The chemical problem at this site was to cover a patch of exposed hydrophobic side chains while satisfying its polar borders: acidic residues on one side, and the backbone at the end of a helix on the other. The target was a colicin D immunity protein domain-containing protein from Eubacteriales, and the binder was a helical miniprotein of 63 residues. All structures and binding outcomes here were predicted by a model, and none was measured in an assay.

Target sequence: MDELKQLFKELFILLEQNGDSSYSSQMKILERVLKIIDGDGDDLEKFSQVACEYKKLFLPKSGLSEFYVWKDELAERKKINDTLETIKKRLWEIFG

Starting binder: SRVMELFIILRDRVRKEGLSYEQAKVAAEEIYKEEIKENGNLSESEKEDIKKILQKIVEMLFQ

Co-folded model of the target and the binder:
């Protein structure tokens, strides 16, 4: 569960700092995921619930599947989006 | 986490071999047997937890 908490926490921070109001639903899902991870319950039940929320976050037409951060400075843009892609890739390896 | 590792192992086998629900239950039993064989120091409670995890993973994959 520690790896999952780190992945979703970093994703939340990225979205909070770089997203706009159109991602408010995804922000609520991420808050719910982090609450599940930190809450009471065994790891299997938490994993099952987080898997369900992951599917809602990464719907093909909506959600974070096509989320991209624009910055004028190339180095900053690359750093943020490489971090984002690393998180997305690992989450897909776990849940995809 | 061990839950994640077991999920990935069973999911990958189910997808690679195109397993049905019944076949996935058999695969879960095989993975269980390998797990307890490789780790001879598991308590009965720990063995039961692993069995329940693998059974739940089958249900998650076929829901």
């Amino acid at each position: 569960m520690d790896e999952l908490k780190q992945l979703f926490k970093e994703l939340f921070i990225l979205l909070e700092q770089n997203g706009d109001s159109s991602y408010s639903s995804q922000m609520k899902i991420l808050e719910r995921v982090l609450k599940i991870i930190d809450g009471d319950g065994d790891d299997l039940e938490k994993f099952s619930q987080v898997a369900c929320e992951y599917k809602k976050l990464f719907l093909p037409k909506s959600g974070l599947s096509e989320f991209y951060v624009w910055k004028d400075e190339l180095a900053e843009r690359k750093k943020i989006n490489d971090t984002l892609e690393t998180i997305k890739k690992r989450l897909w390896e776990i849940f995809g | 986490s061990r839950v994640m590792e077991l999920f990935i192992i069973l999911r990958d086998r189910v997808r690679k071999e195109g397993l049905s629900y019944e076949q996935a239950k058999v695969a879960a039993e095989e993975i269980y047997k390998e797990e307890i064989k490789e780790n001879g120091n598991l308590s009965e409670s720990e063995k039961e937890d692993i069995k329940k995890i693998l059974q739940k993973i089958v249900e998650m994959l076929f829901q």

At the start, helix 1 of the binder laid Val3, Met4, Phe7 and Ile8 across the target surface around Phe47 and Ile94, while its Arg11 and Arg15 reached the target's C-terminal backbone. Helix 3 set Ile53 and Lys56 against target Leu44, and Met60 against target Phe47 and Ser48. Each round made one substitution in the parent, meaning the best design up to that point.

Round 1 changed binder Met60, which lay against target Phe47 and Ser48, to Leu. The variant was inferior by the score, and the model could not place it reliably. Leucine is just as hydrophobic but shorter and branched, so the position may have needed methionine's reach or flexibility.

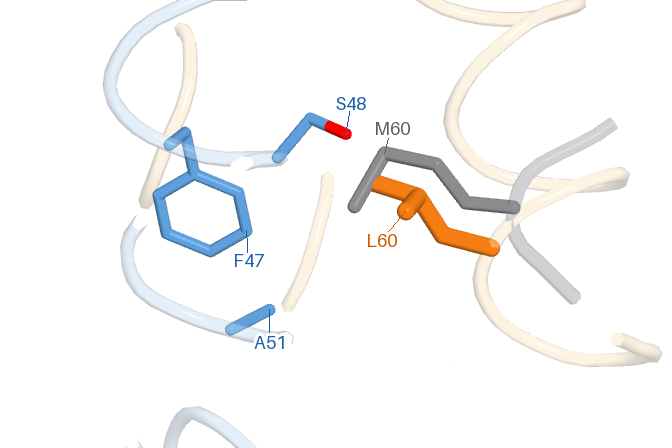
Met60 to Leu beside target Phe47, Ser48 and Ala51, with the old side chain in gray, the new one in orange and target residues in blue. Here and below, any dashes link polar atoms that lie close in one sampled model; the description keeps to bonds found in a majority of the models.

In round 2, binder Arg11 went to Tyr. The arginine had hydrogen bonded to the backbone of target Glu93 and Ile94. This substitution was predicted to weaken binding and left the docking uncertain. The end of a helix exposes carbonyl oxygens, which probably suited a flexible cation better than a rigid, neutral ring.

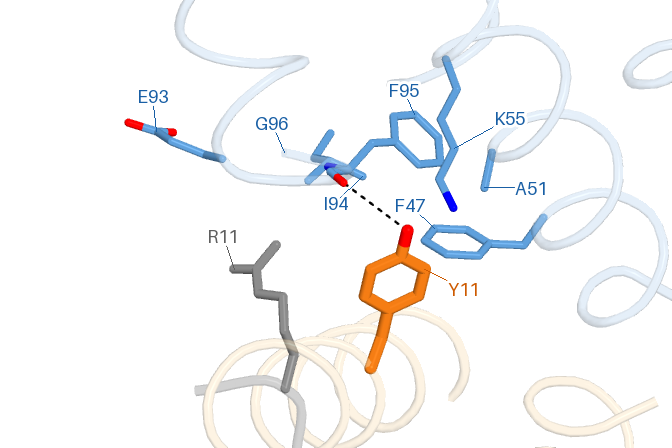
Arg11 to Tyr, with target Phe47, Lys55 and Glu93 through Gly96.

Round 3 took binder Ile8, a partner of target Ile94, to His. By the model, this design was less likely to bind, and no dependable arrangement emerged. A polar imidazole was presumably a poor substitute in a contact between two aliphatic side chains.

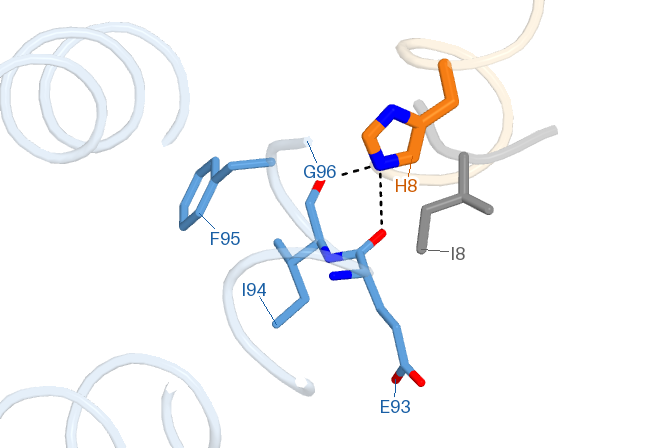
Ile8 to His near target Glu93, Ile94, Phe95 and Gly96.

Binder Lys52 only grazed target Leu44, and round 4 changed it to Arg. The result was superior by the score and became the parent. Arg52 formed a salt bridge with target Asp42 and settled against Leu44. The longer side chain likely reached the acidic border while covering some of the hydrophobic surface beside it.

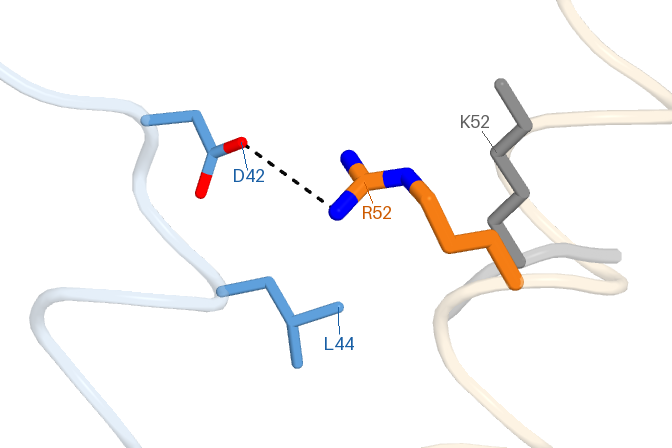
Lys52 to Arg with target Asp42 and Leu44.

Round 5 tried Phe7 to Ile, where the binder's ring had rested on target Phe47. The change was expected to hurt. With no trustworthy complex to inspect, my inference is that the smaller, beta-branched side chain could not replace the broad contact between two rings.

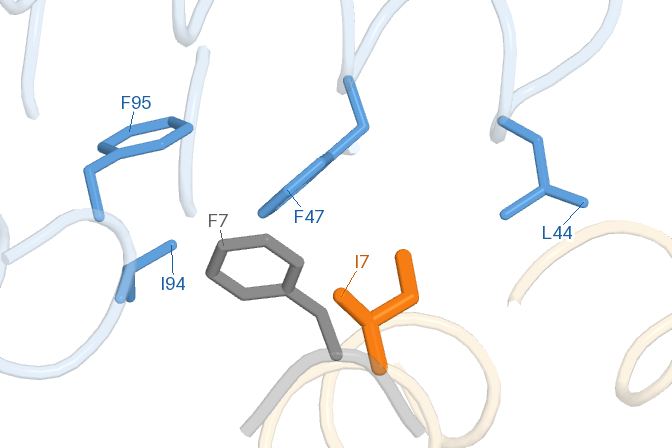
Phe7 to Ile among target Leu44, Phe47, Ile94 and Phe95.

For round 6, binder Ile53, which leaned on target Leu44, became Trp. The modelled interface deteriorated, and the binder's placement was no longer clear. An indole may simply have been too bulky for the space next to that leucine.

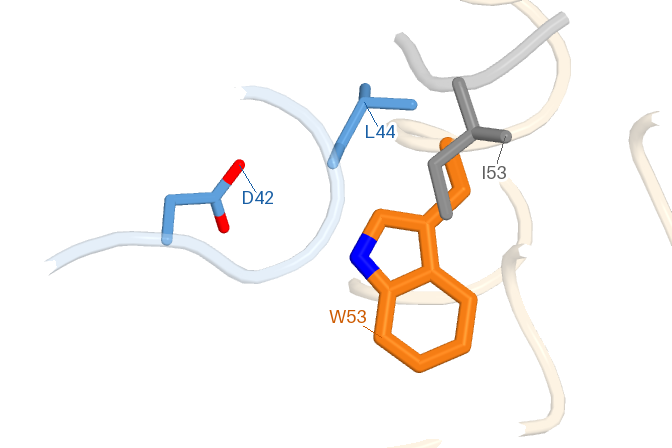
Ile53 to Trp near target Asp42 and Leu44.

Round 7 returned to the binder's contact with target Phe47 and Ser48, changing Met60 to Gln. This was far inferior by the score and gave no reliable docking. Glutamine has about the reach of methionine but ends in a polar amide. Taken with the leucine result, that suggested a need for both length and nonpolar character.

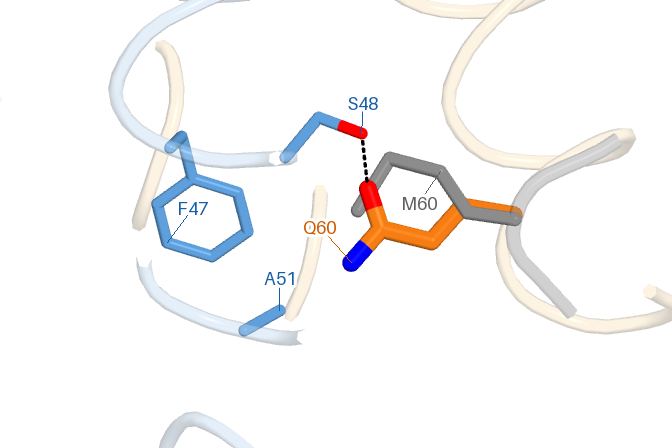
Met60 to Gln beside target Phe47, Ser48 and Ala51.

Round 8 changed Arg11 to Lys, at the binder position that hydrogen bonded to the backbone of target Glu93 and Ile94. It was predicted to strengthen binding greatly and was carried forward with Arg52. Lys11 kept the bond to Glu93 and lay against target Phe95. Elsewhere, binder Met4 picked up target Glu3, while binder Arg52 slipped off target Leu44. A compact ammonium group on a shorter chain may have fitted the helix end better than the broad guanidinium.

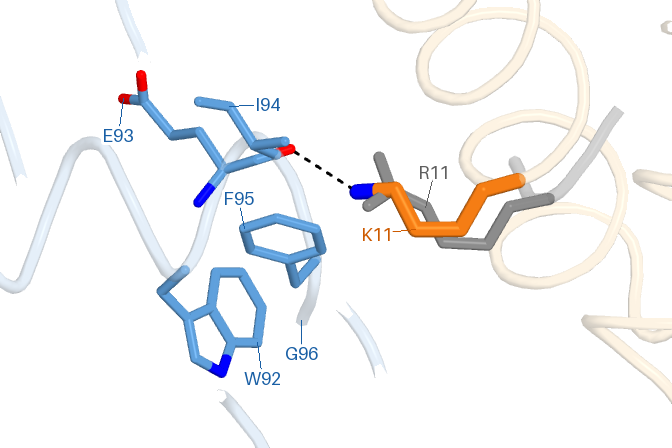
Arg11 to Lys with target Trp92 through Gly96.

In round 9, binder Phe7, still paired with target Phe47, went to Leu. The model made this variant much less likely to bind and could not settle on its position. Since both leucine and isoleucine fell short, the loss of the ring seemed a better explanation than beta branching.

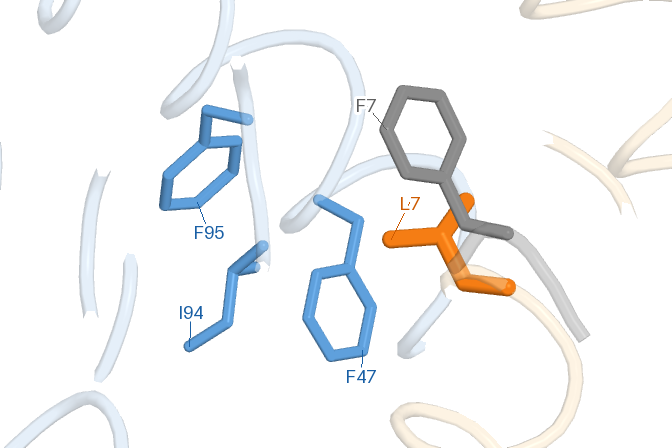
Phe7 to Leu near target Phe47, Ile94 and Phe95.

Binder Arg15 hydrogen bonded to the backbone of target Gly96, and round 10 changed it to Phe. The design was inferior by the score. The ring only brushed Gly96, and it could not donate a hydrogen bond, which was probably what the end of the target chain favored.

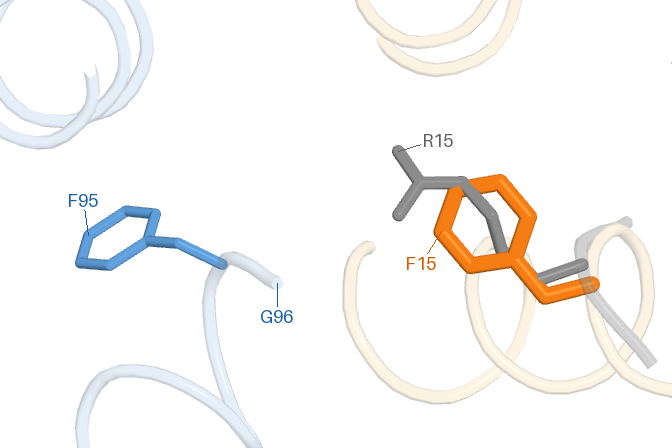
Arg15 to Phe beside target Phe95 and Gly96.

Round 11 tested Lys11 to Ile. The binder's lysine had bonded to the backbone of target Glu93 and touched Phe95. Predicted binding weakened sharply, with no credible bound arrangement. Like tyrosine, isoleucine has no positive charge, and hydrophobic contact alone apparently could not serve here.

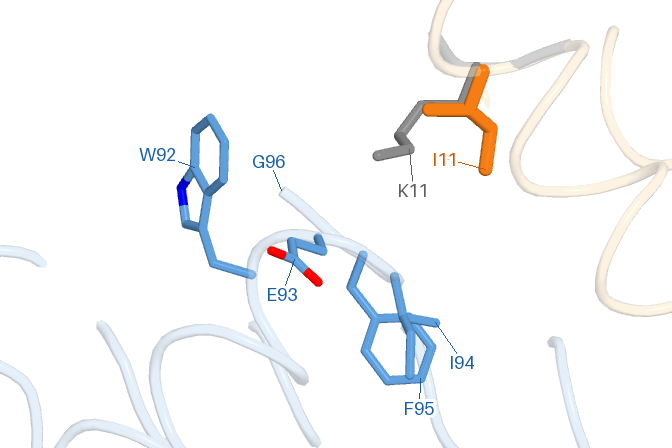
Lys11 to Ile, with the variant laid onto the earlier design's pose beside target Trp92 through Gly96.

Round 12 changed binder Ile57, which had no consistent contact with the target, to Ala. The modelled interface improved, and this design became the parent. Ala57 made no consistent contact either, but binder Lys11 gained packing against target Ile94, and binder Arg52 regained target Leu44. Removing bulk might have let the helices settle differently, although no direct contact explained the gain.

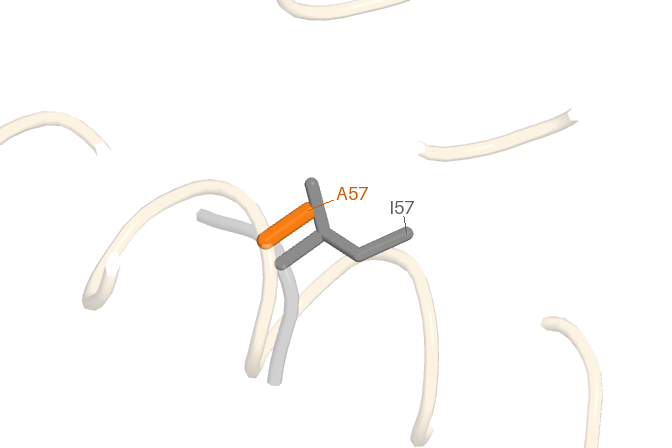
Ile57 to Ala, with no target residue close enough to be drawn.

In round 13, binder Val3, which sat against target Asp43, Leu44 and Phe47, went to Ala. This was expected to hurt badly. Ala3 had no lasting hold on the target, and binder Lys11 and Ile53 lost their contacts with target Gly96 and Leu44, respectively. A new salt bridge from binder Lys56 to target Glu45 did not compensate. Valine's two methyl groups probably helped seat the whole binder.

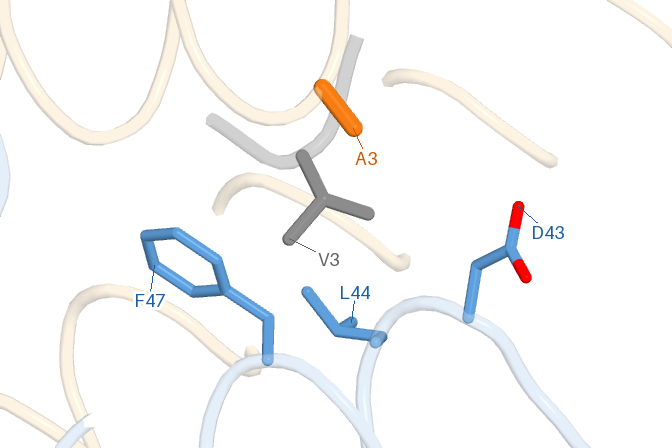
Val3 to Ala with target Asp43, Leu44 and Phe47.

Round 14 took binder Lys56, whose side chain ran along target Leu44, to Ala. Binding became less likely, by the model. Alanine still touched Leu44, but binder Ile53 no longer did, suggesting that the longer side chain had supported the packing around that leucine.

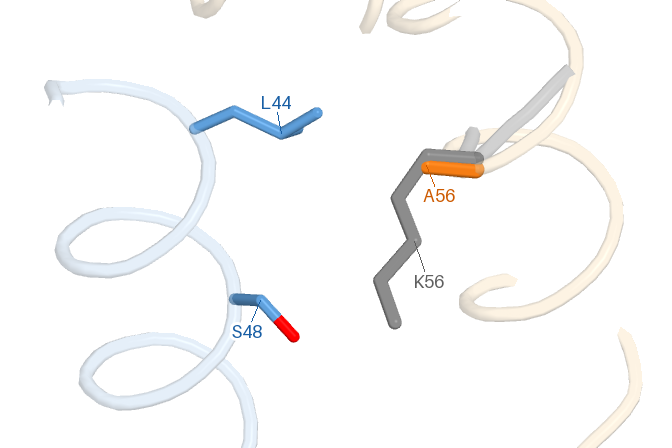
Lys56 to Ala near target Leu44 and Ser48.

Ser1, at the binder's N-terminus, made only glancing contact with target Met1, and round 15 changed it to Trp. The variant was far inferior by the score. The tryptophan found no stable partner on the target, and the contacts did not explain so large a drop.

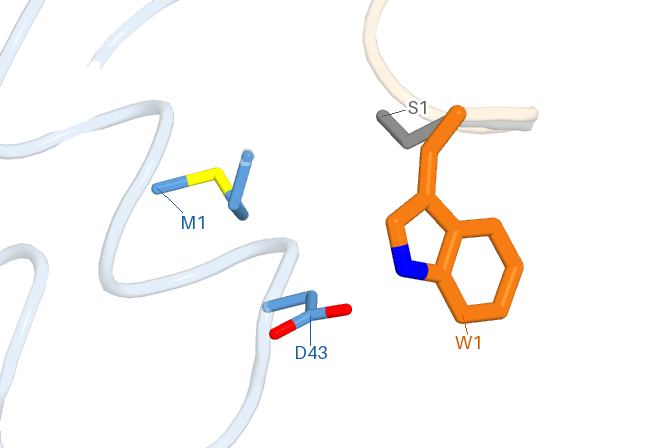
Ser1 to Trp with target Met1 and Asp43.

Round 16 changed binder Lys56, again starting from its contact with target Leu44, to Arg. The two designs were about level by the score, so the parent kept lysine. Arg56 retained Leu44 and added a salt bridge to target Glu45 and a hydrogen bond to target Ser48. Those polar contacts may only have repaid the cost of shedding water. Alongside the alanine result, this pointed to a long side chain as the useful feature.

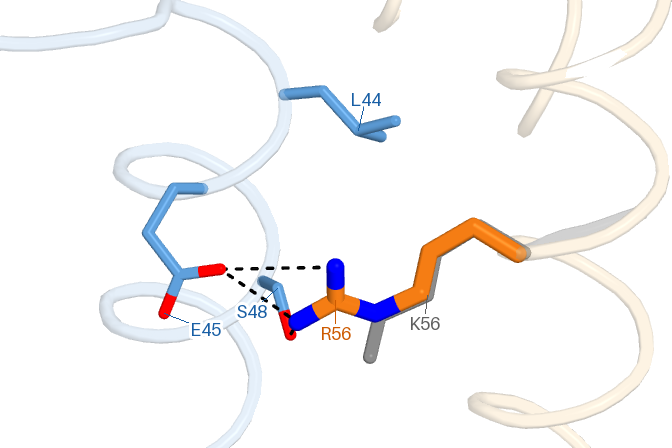
Lys56 to Arg beside target Leu44, Glu45 and Ser48.

Round 17 changed Lys11 to Arg, restoring the starting residue. In the parent, this binder lysine bonded to the backbone of target Glu93 and lay against Ile94, Phe95 and Gly96. The reversal was predicted to weaken binding greatly. Arginine hydrogen bonded to the backbone of Glu93, Ile94 and Gly96 in place of that packing. As in round 8, a close fit seemed to matter more than extra hydrogen bonds.

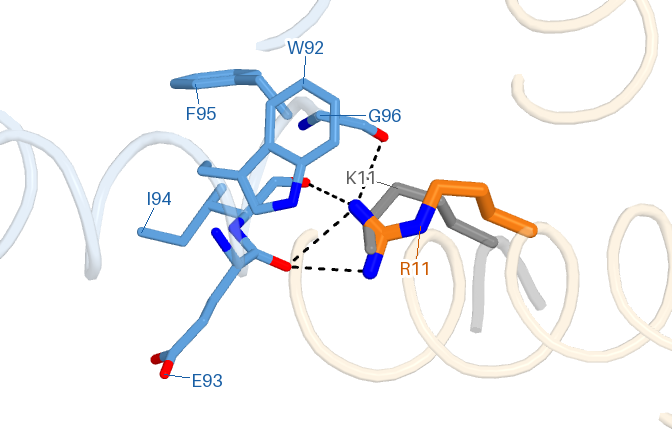
Lys11 to Arg with target Trp92 through Gly96.

The best design was the one from round 12, carrying Arg11 to Lys, Lys52 to Arg and Ile57 to Ala. It was far superior to the start by the score, and its interface was predicted with confidence.

Final binder: SRVMELFIILKDRVRKEGLSYEQAKVAAEEIYKEEIKENGNLSESEKEDIKRILQKAVEMLFQ

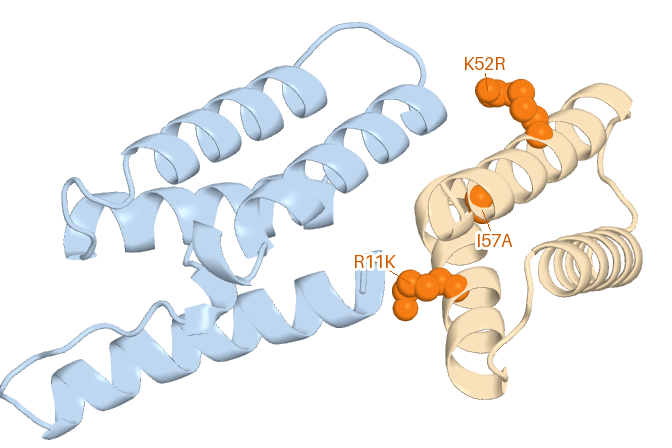
The whole final complex, with the target in pale blue, the binder in pale orange and the side chains that differ from the start as orange spheres.

For this target, the predictions favored a closely fitted hydrophobic center over target Leu44, Phe47 and Ile94. On the binder, that meant valine at 3, an aromatic ring at 7, isoleucine at 8 and 53, and the long, nonpolar methionine at 60. Binder Met4 also belonged to this surface but was never varied. At the borders, the model preferred lysine at 11 against the target's helix end, a donor such as arginine at 15 for target Gly96, and arginine at 52 for target Asp42. Either lysine or arginine served at 56, and alanine was favored over isoleucine at 57, outside the direct contacts.

The changes to avoid, by these predictions, were shrinking binder positions 3, 7 or 56, putting polar groups at 8 or 60, shortening 60 to leucine, placing tryptophan at 1 or 53, and trading the cations at 11 or 15 for hydrophobic or aromatic residues. Additional hydrogen bonds and salt bridges did not by themselves ensure stronger predicted binding, especially where packing was lost along the way.